# Mutating an antibody against a Myxococcia acyl carrier protein

The target is an acyl carrier protein from Myxococcia: MSRAEILGRIQLMMKELFELDSVRVQPDARLVEDLELDSLDAIDLAVKVEETTGLAFDEARIRELRTVDDVIVAIEGIVSAQGLPALRSLAPAQTDR

The starting antibody Fv, numbered sequentially along its heavy (H:) and light (L:) chains, is: VH: QVQLVQSGAEVKKPGSSVKVSCKASGGSISNLVISWVRQAPGQGLEWMGWIIPIAGTTNYAQKFQGRVIITADESSNTAYMELNSLKSEDTAVYYCAKVMVSAAYVLNWPIVQLLGIWGQGTMVTVSS VL: DIVLTQTPLSLPVSLGDQASISCRSSQSLVNSRGTIYLHWYLQKPGQSPKLLIYKASNRASGVPDRFSGSGSGTDFTLKISRVEAEDLGVYFCSQDARGSPLTFGAGTKLELK

Structure prediction before any mutation:
């Protein structure tokens, strides 16, 4: 998956989980300071990533996340390490349907 | 399935100290965030503070600053709350409780203090 | 500190009644994203408190759907659509809005008439 495709998936996840508009979910956005996420939100995000990719999101990695770009990099690392991502996790365009 | 078992009831004199223990089972205390809450007889709940044992980080309610010391001992899998300079108004049931999220999430994320698992409570009676 | 005011302090009911408990905060508990840092606990007689509702409206694991929470800003409500004997006890609201210590309401005792 490209970085743009991963960003689109993250934007969909953030909208579904946290009602965050995609305009706010940009690579330089800080998860705590800009998006106001908390420790429960971090758990929900980790669960959602596992559901959509089929791959476990390392708790140690979650501790290190600061920005949306950090989430992109973490997902890129999972996809690289595991090869092809689960096909069920490839959603259509990130519209608000 | 973490469980928290507290030490037994205590009767104390004014001016003394009490140290209540909270032993974790079913998980390592270093993965937990432990909060302490008290309840005077017939009264509501009052937060005292919390500890993140893996980081050794504590946060105390202002009312108890200087009187409360919250610690953890990983070798015994036990958290402790010590309250000094006891007064009659400190008579209460003291609870330890586990915050729902693990320590890994709270080190760099704002804590949401949802107390999902509670000890059975420890009655501390302060009387002259 | 943020003060939580619960009303009523005592709520006599018959089994099968609908019950409604109010919690009012001295300050807004909502962040700019709309996240609400208001939670509900039930303490049954002789027991430790148990988490019931978190972030105003989300039921904790194992909590029946007859419990519902609502509200925003400073005004919050817990409703029980049909009271059962196991629901009797003291209900506490709590808050942990960022930058403030955890505080609790004084409690509402749900009891039989």
């Amino acid at each position: 998956m490209s970085r743009a495709e991963i960003l689109g998936r993250i934007q969909l996840m953030m909208k579904e989980l946290f009602e965050l508009d995609s305009v706010r979910v940009q690579p330089d956005a800080r998860l705590v300071e800009d998006l106001e996420l908390d420790s429960l939100d971090a758990i929900d995000l980790a669960v959602k990533v596992e559901e959509t990719t089929g791959l476990a999101f390392d708790e140690a990695r979650i501790r290190e996340l600061r920005t949306v770009d950090d989430v992109i990099v973490a997902i890129e690392g999972i996809v690289s390490a595991q090869g092809l991502p689960a096909l069920r996790s490839l959603a259509p365009a990130q519209t608000d349907r | 399935q973490v469980q928290l078992v507290q030490s037994g009831a205590e009767v104390k004199k004014p001016g003394s100290s009490v140290k209540v223990s909270c032993k974790a089972s079913g998980g390592s205390i270093s993965n937990l965030v432990i909060s302490w809450v008290r309840q005077a007889p017939g009264q509501g709940l009052e937060w005292m503070g919390w500890i993140i044992p893996i980081a050794g980080t504590t946060n105390y309610a202002q009312k108890f600053q200087g009187r409360v010391i919250i610690t953890a001992d990983e070798s015994s899998n036990t958290a402790y709350m010590e309250l000094n300079s006891l007064k009659s108004e400190d008579t209460a049931v003291y609870y330890c409780a586990k915050v729902m999220v693990s320590a890994a999430y709270v080190l760099n994320w704002p804590i949401v203090q949802l107390l999902g698992i509670w000890g059975q409570g420890t009655m501390v009676t302060v009387s002259s | 500190d943020i003060v939580l005011t619960q009303t009523p302090l005592s709520l006599p009911v018959s089994l099968g009644d609908q019950a409604s408990i109010s919690c009012r905060s001295s300050q807004s508990l909502v962040n700019s994203r709309g996240t609400i840092y208001l939670h509900w606990y039930l303490q049954k007689p002789g027991q430790s408190p148990k988490l019931l509702i978190y972030k105003a409206s989300n039921r904790a694991s194992g909590v029946p759907d007859r419990f519902s929470g609502s509200g925003s800003g400073t005004d919050f409500t817990l409703k029980i659509s049909r009271v059962e004997a196991e629901d009797l006890g003291v209900y506490f609201c709590s808050q942990d809005a960022r930058g403030s210590p955890l505080t609790f309401g004084a409690g509402t005792k749900l009891e039989l008439k």

All structures and outcomes here are computed predictions, not measurements.

## 1. H:Pro110Ala + H:Leu114Phe

In CDR-H3, H:Pro110 rests against Val32 and hydrogen-bonds through its backbone to Ser39, while H:Leu114 touches Leu40 (unprefixed residues are the target's). Is binding lost with these mutations?

Prediction: Yes, it declines sharply. No reliable pose emerges. Losing proline's rigidity or crowding Leu40 could be responsible, and the starting design remains the running best.

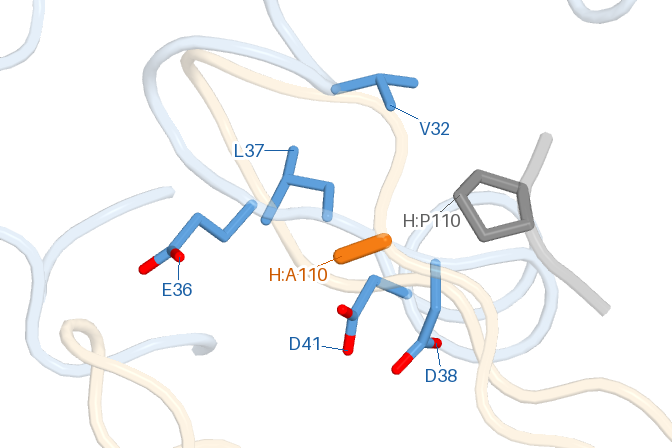
H:Pro110Ala overlaid on the earlier pose near Val32 and Asp38, with the old side chain gray, the new one orange and the target blue. Here and below, any dashes link polar atoms that lie close in one sampled model; the text follows the consensus of the predictions, so the two can differ.

## 2. H:Asn108Tyr + H:Pro110Asn

H:Asn108 hydrogen-bonds to Arg66 and the Arg63 backbone, and H:Pro110 meets Val32 and Ser39. Does this pair give better affinity than the running best?

Prediction: No, about equal affinity. Tyrosine hydrogen-bonds to Glu33 and the Val32 and Arg66 backbones. H:Asn110 keeps one Ser39 bond but leaves Val32, so gains and losses may cancel. Neither mutation is kept.

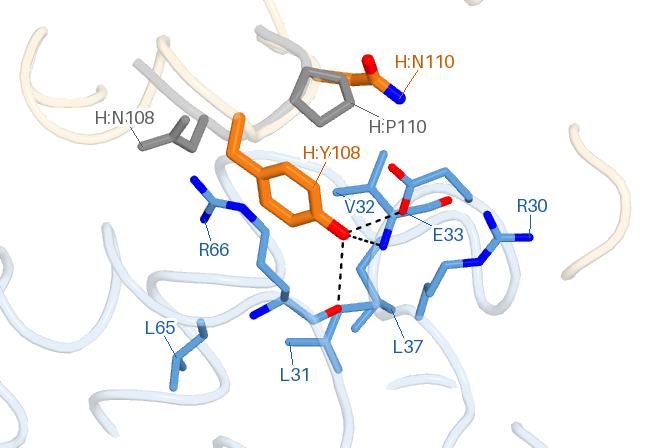
H:Asn108Tyr + H:Pro110Asn near Val32, Glu33 and Arg66.

## 3. H:Leu107Met + H:Val112Thr

H:Leu107 lies against Arg63. H:Val112 contacts Asp38 and Leu40, its backbone bonding to Ser39. Does this version improve on the running best?

Prediction: No, binding declines. Threonine gains a hydrogen bond to Asp38, but methionine only grazes Arg63 and L:Ser32 loses its backbone bond to Glu36. Looser packing may outweigh the new bond, and both mutations are dropped.

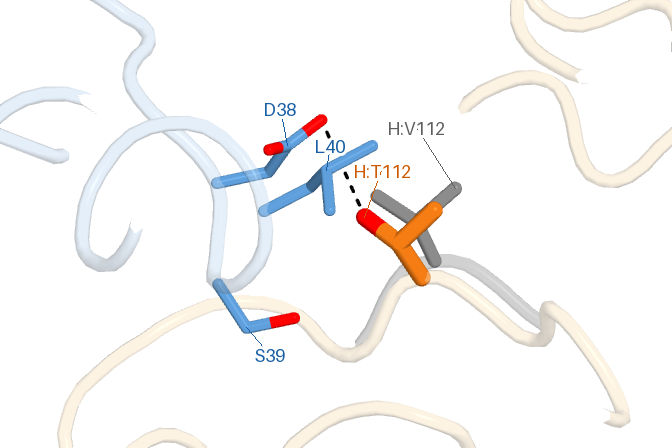
H:Val112Thr beside Asp38, Ser39 and Leu40.

## 4. H:Leu107Ile

The leucine's only target partner is Arg63. Does isoleucine make the binder stick better?

Prediction: Yes, it improves binding greatly. Isoleucine also lies against Arg63, so the contacts don't explain the gain. Branching closer to the backbone may steady the loop. This mutant becomes the running best.

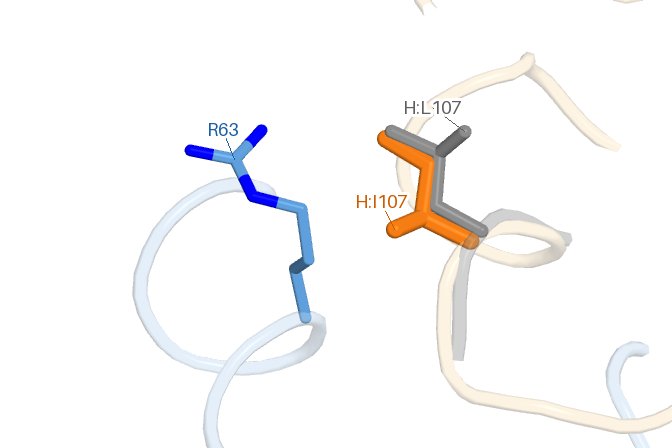
H:Leu107Ile next to Arg63.

## 5. H:Tyr105His + H:Leu114Tyr

H:Tyr105 covers Ala42, Ile43 and Ile62, and H:Leu114 touches Leu40. Should this mutant bind worse than the running best?

Prediction: Yes, far worse. Its pose is uncertain. Histidine offers less hydrophobic surface, and tyrosine may be too bulky beside Leu40. Neither is kept.

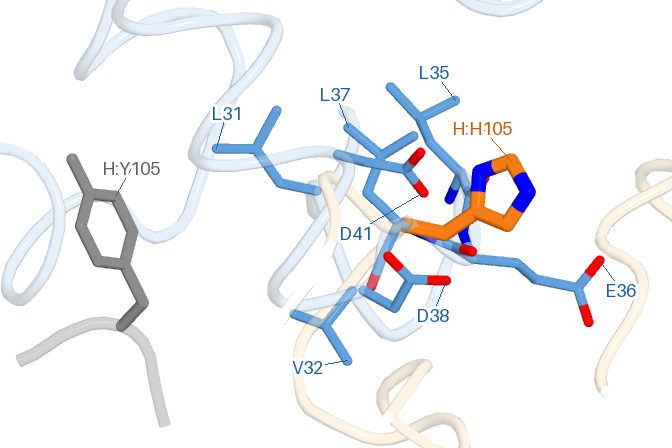
H:Tyr105His overlaid on the earlier pose, with Leu31, Val32, Leu37 and Asp38.

## 6. H:Ile107Gln + L:Arg33Asp

H:Ile107 contacts Arg63. In CDR-L1, L:Arg33 forms a salt bridge with Asp41, touches Leu20 and bonds to the Phe18, Leu35 and Glu36 backbones. Is binding lost with this pair?

Prediction: Yes, it falls steeply. No dependable pose is found. Aspartate facing an acidic patch is a plausible cause, though glutamine may contribute. The running best stands.

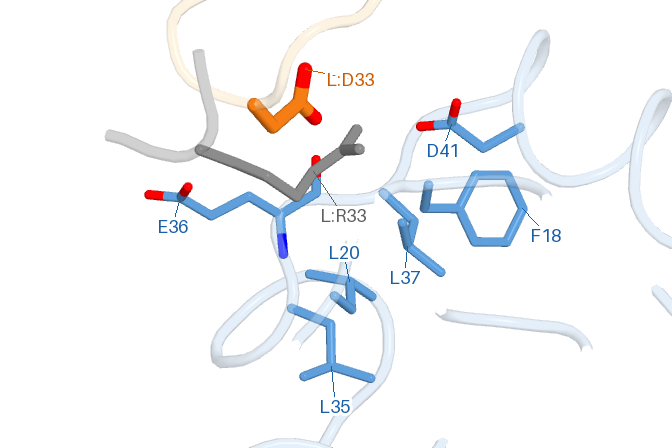
L:Arg33Asp with Leu20, Leu35, Glu36 and Asp41.

## 7. H:Ile111Leu + H:Leu114Phe

H:Ile111 only brushes Ser39, while H:Leu114 rests on Leu40. Does this mutant have better affinity than the running best?

Prediction: No, much poorer affinity. Phenylalanine still reaches Leu40, but the pose shifts and H:Val112 loses that contact. All three mutants with a ring at H:114 fare badly, which suggests crowding, although each carries a second mutation. This pair is discarded.

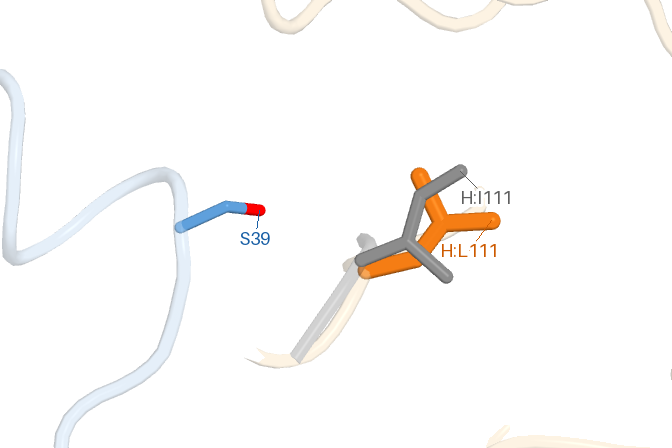
H:Ile111Leu near Ser39.

## 8. H:Val101Thr + H:Trp109Phe

H:Val101 contacts Ser39, Leu40 and Ile43. H:Trp109 nestles among Leu31, Val32, Leu37, Asp38, Ser39 and Ala42, and bonds to the Ile62 backbone. Is binding improved over the running best?

Prediction: Yes, binding improves. Phenylalanine keeps the packing without the hydrogen bond, threonine makes only slight contact, and H:Asn108 gains a bond to the Leu65 backbone. The smaller ring may fit more comfortably, but the credit cannot be divided. Both join the running best.

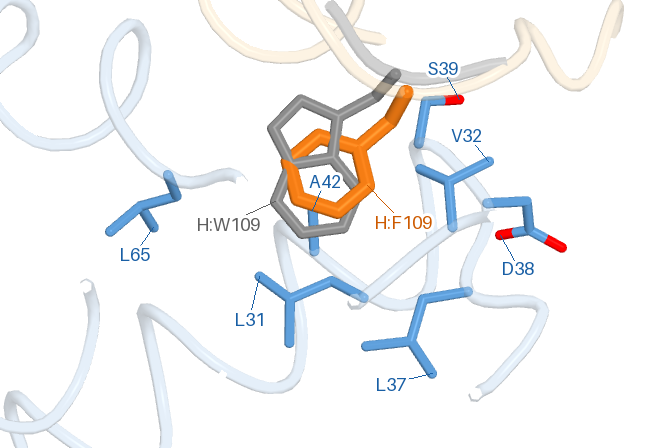
H:Trp109Phe among Leu31, Val32, Leu37 and Ala42.

## 9. L:Lys55Tyr + L:Asn58Lys

In CDR-L2, L:Lys55 forms salt bridges with Asp38 and Asp41, while L:Asn58 has no stable partner. Does this pair make the binder stick better?

Prediction: No, binding stays roughly where it was. Tyrosine hydrogen-bonds to Asp38 and leans on Leu40, perhaps making up for the salt bridges. L:Lys58 finds no lasting contact. Neither is kept.

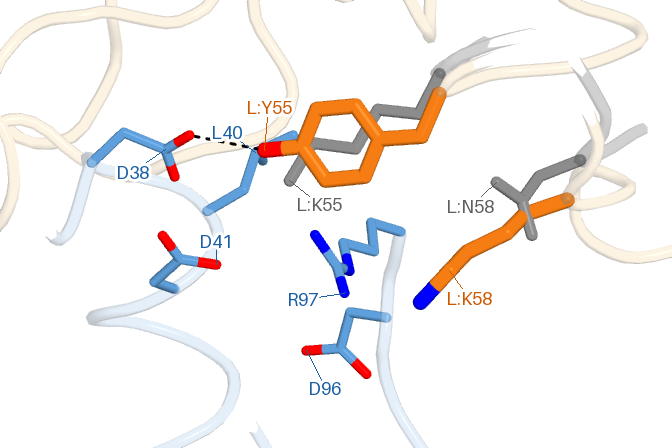
L:Lys55Tyr + L:Asn58Lys with Asp38, Leu40 and Asp41.

## 10. L:Lys55Ser

This mutation alone replaces the lysine that pairs with Asp38 and Asp41. Should it bind worse than the running best?

Prediction: Yes, worse. Serine appears too short to reach the target, and a new bond from L:Arg98 to the Val32 backbone does not compensate. Lysine stays.

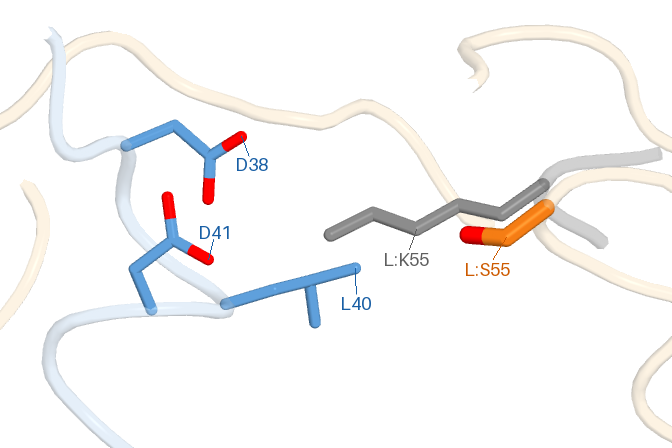
L:Lys55Ser near Asp38, Leu40 and Asp41.

## 11. H:Tyr105Gln + L:Lys55Phe

H:Tyr105 spans Ala42, Ile43, Ala46 and Ile62, and L:Lys55 bridges the two aspartates. Is binding lost here?

Prediction: Yes, it declines. Glutamine leaves the hydrophobic patch for Glu59. Phenylalanine touches Leu40, which H:Leu114 now misses, but lacks tyrosine's hydroxyl for Asp38. Either mutation could hurt, and both are dropped.

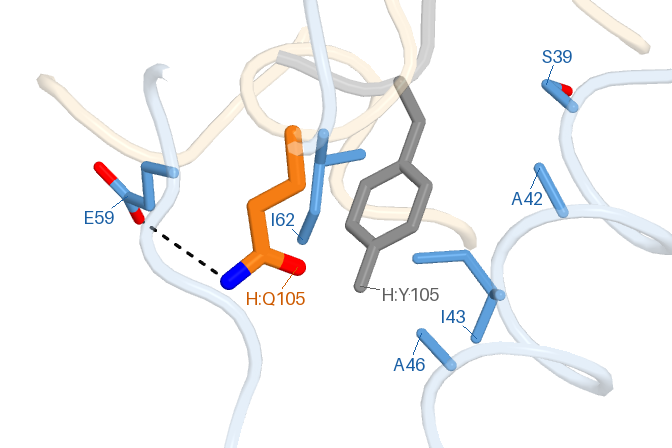
H:Tyr105Gln with Ala42, Ile43, Glu59 and Ile62.

## 12. H:Thr101Asn + L:Arg33Ser

H:Thr101 skims Ser39 and Ile43. L:Arg33 engages Leu20, Asp41 and the Leu35 and Glu36 backbones. Does this pair give better affinity than the running best?

Prediction: No, poorer affinity. Asparagine contacts Leu40 and Ile43, serine bonds to Arg24 and Glu36, and H:Tyr105 slips off Ala46. The new contacts may not repay the lost Asp41 salt bridge. The running best holds.

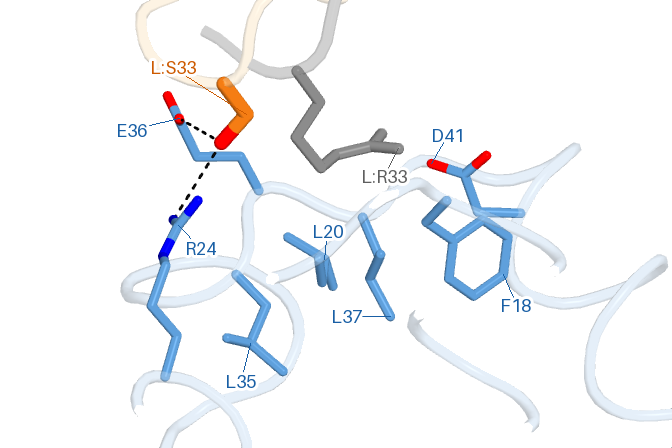
L:Arg33Ser near Arg24, Glu36 and Asp41.

## 13. H:Met100Pro + H:Tyr105His

H:Met100 hardly reaches Leu40, while H:Tyr105 covers Ala42, Ile43, Ala46 and Ile62. Does this version improve on the running best?

Prediction: No, binding is on a par. Proline stays peripheral, and histidine keeps Ile43 and Ile62 while adding Ala93. Its tolerance here casts more suspicion on H:Leu114Tyr in mutant 5, although the backgrounds differ. Neither mutation is kept.

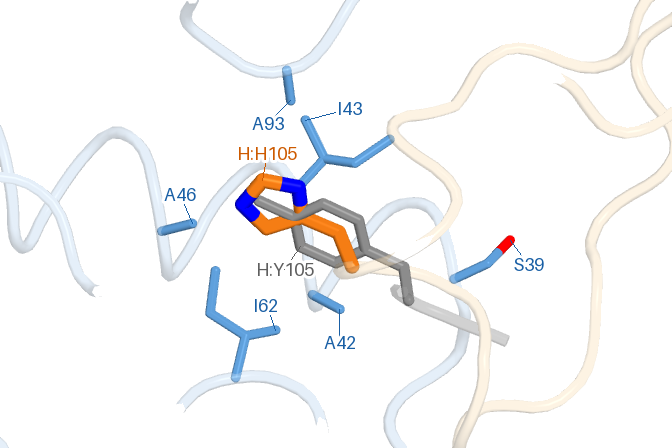
H:Tyr105His with Ile43, Ile62 and Ala93.

## 14. H:Tyr105Phe + H:Ile111Tyr

H:Tyr105 sits on its hydrophobic patch, and H:Ile111 grazes Ser39. Do these mutations make the binder stick better?

Prediction: No, they make binding much worse. Both positions keep their contacts, yet L:Arg33 loses its bonds to the Leu35 and Glu36 backbones. Extra bulk at H:111 may disturb neighbouring loops, though the missing hydroxyl at H:105 could also matter. Both are discarded.

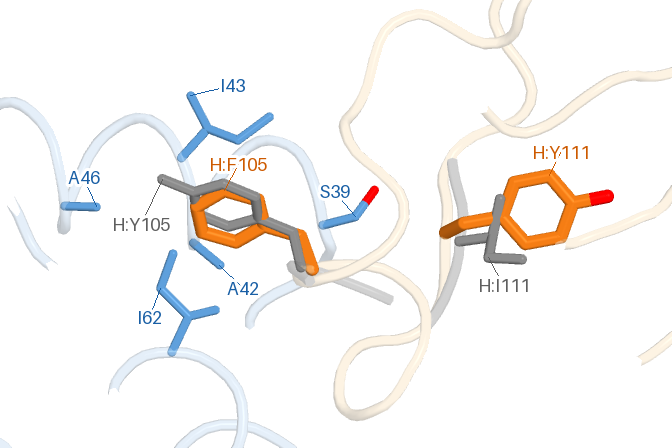
H:Tyr105Phe + H:Ile111Tyr with Ser39, Ala42, Ile43 and Ile62.

## 15. H:Thr101Ile + H:Val112Lys

H:Thr101 lightly touches Ser39 and Ile43, while H:Val112 meets Asp38, Ser39 and Leu40. Should this mutant bind worse than the running best?

Prediction: Yes, far worse. Isoleucine packs more closely and lysine preserves valine's contacts, but L:Lys55 trades Asp38 for Asp44. A second positive charge nearby may upset that pairing. The running best is unchanged.

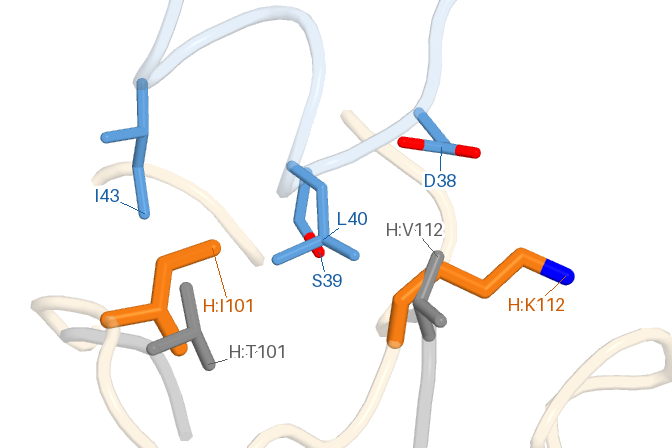
H:Val112Lys + H:Thr101Ile beside Asp38, Ser39, Leu40 and Ile43.

## 16. H:Phe109Met + L:Arg33Leu

H:Phe109 fills the site around Leu31, Val32, Leu37 and Ala42, and L:Arg33 pairs with Asp41. Is binding lost with these replacements?

Prediction: Yes, it drops heavily. No trustworthy pose results. Removing a rigid ring and a salt bridge together probably weakens two anchors, and neither mutation is kept.

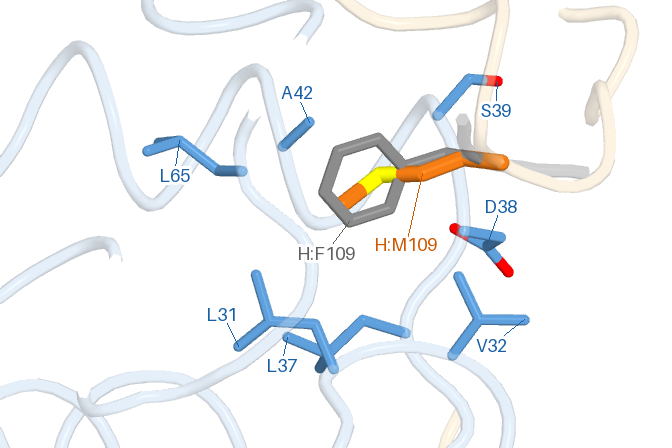
H:Phe109Met with Leu31, Val32, Leu37 and Ala42.

## 17. H:Asn108Tyr + L:Gly99Asp

H:Asn108 touches Arg66 and bonds to the Arg63 and Leu65 backbones. L:Gly99, in CDR-L3, has no steady partner. Does this pair give better affinity than the running best?

Prediction: Yes, better affinity. Tyrosine spreads across Val32, Glu33, Leu65 and Arg66, bonding to Glu33 and the Val32 and Arg66 backbones. Unlike in mutant 2, H:Pro110 remains, which may let this broader contact pay off. Aspartate makes no stable contact, but could act indirectly. Both join the running best.

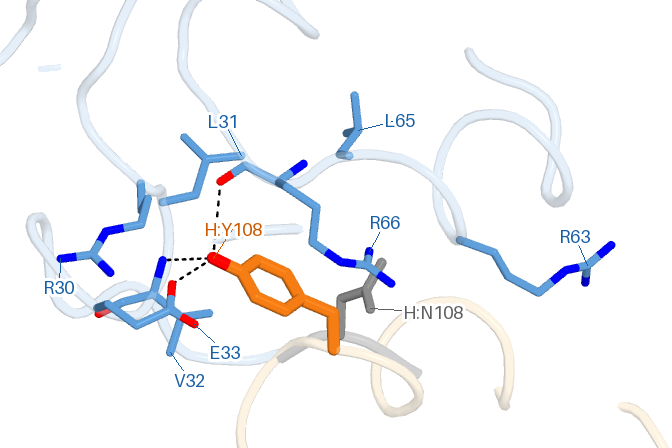
H:Asn108Tyr with Val32, Glu33, Leu65 and Arg66.

## What this target wants from a binder

The best design carries H:Val101Thr + H:Leu107Ile + H:Asn108Tyr + H:Trp109Phe + L:Gly99Asp and is predicted to bind far better than the starting antibody.

Its sequence is: VH: QVQLVQSGAEVKKPGSSVKVSCKASGGSISNLVISWVRQAPGQGLEWMGWIIPIAGTTNYAQKFQGRVIITADESSNTAYMELNSLKSEDTAVYYCAKVMTSAAYVIYFPIVQLLGIWGQGTMVTVSS VL: DIVLTQTPLSLPVSLGDQASISCRSSQSLVNSRGTIYLHWYLQKPGQSPKLLIYKASNRASGVPDRFSGSGSGTDFTLKISRVEAEDLGVYFCSQDARDSPLTFGAGTKLELK

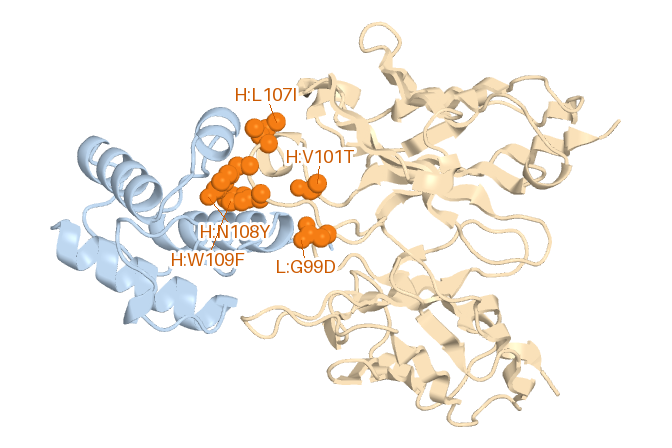
The final complex, with the target pale blue, the binder pale orange and the mutated side chains as orange spheres.

In CDR-H3, the predictions favor a ring at H:105 over Ile43 and Ile62, isoleucine at H:107 against Arg63, tyrosine at H:108 between Glu33 and Arg66, and phenylalanine at H:109 beside Leu31 and Val32. H:Pro110 and H:Val112 hold Ser39 through their backbones, and H:Leu114 covers Leu40. Only the isoleucine's benefit is shown in isolation.

In the light chain, they favor partners for the target's acidic residues: L:Ser32 for Glu36, L:Tyr37 for Asp38, L:Arg33 for Asp41, and L:Lys55 for both aspartates. Tyrosine may be an adequate substitute at L:55, whereas serine falls short.

On the evidence of paired mutations, the predictions also argue against replacing L:Arg33, putting aromatic bulk at H:111 or H:114, adding lysine at H:112, or giving up the rings at H:105 and H:109.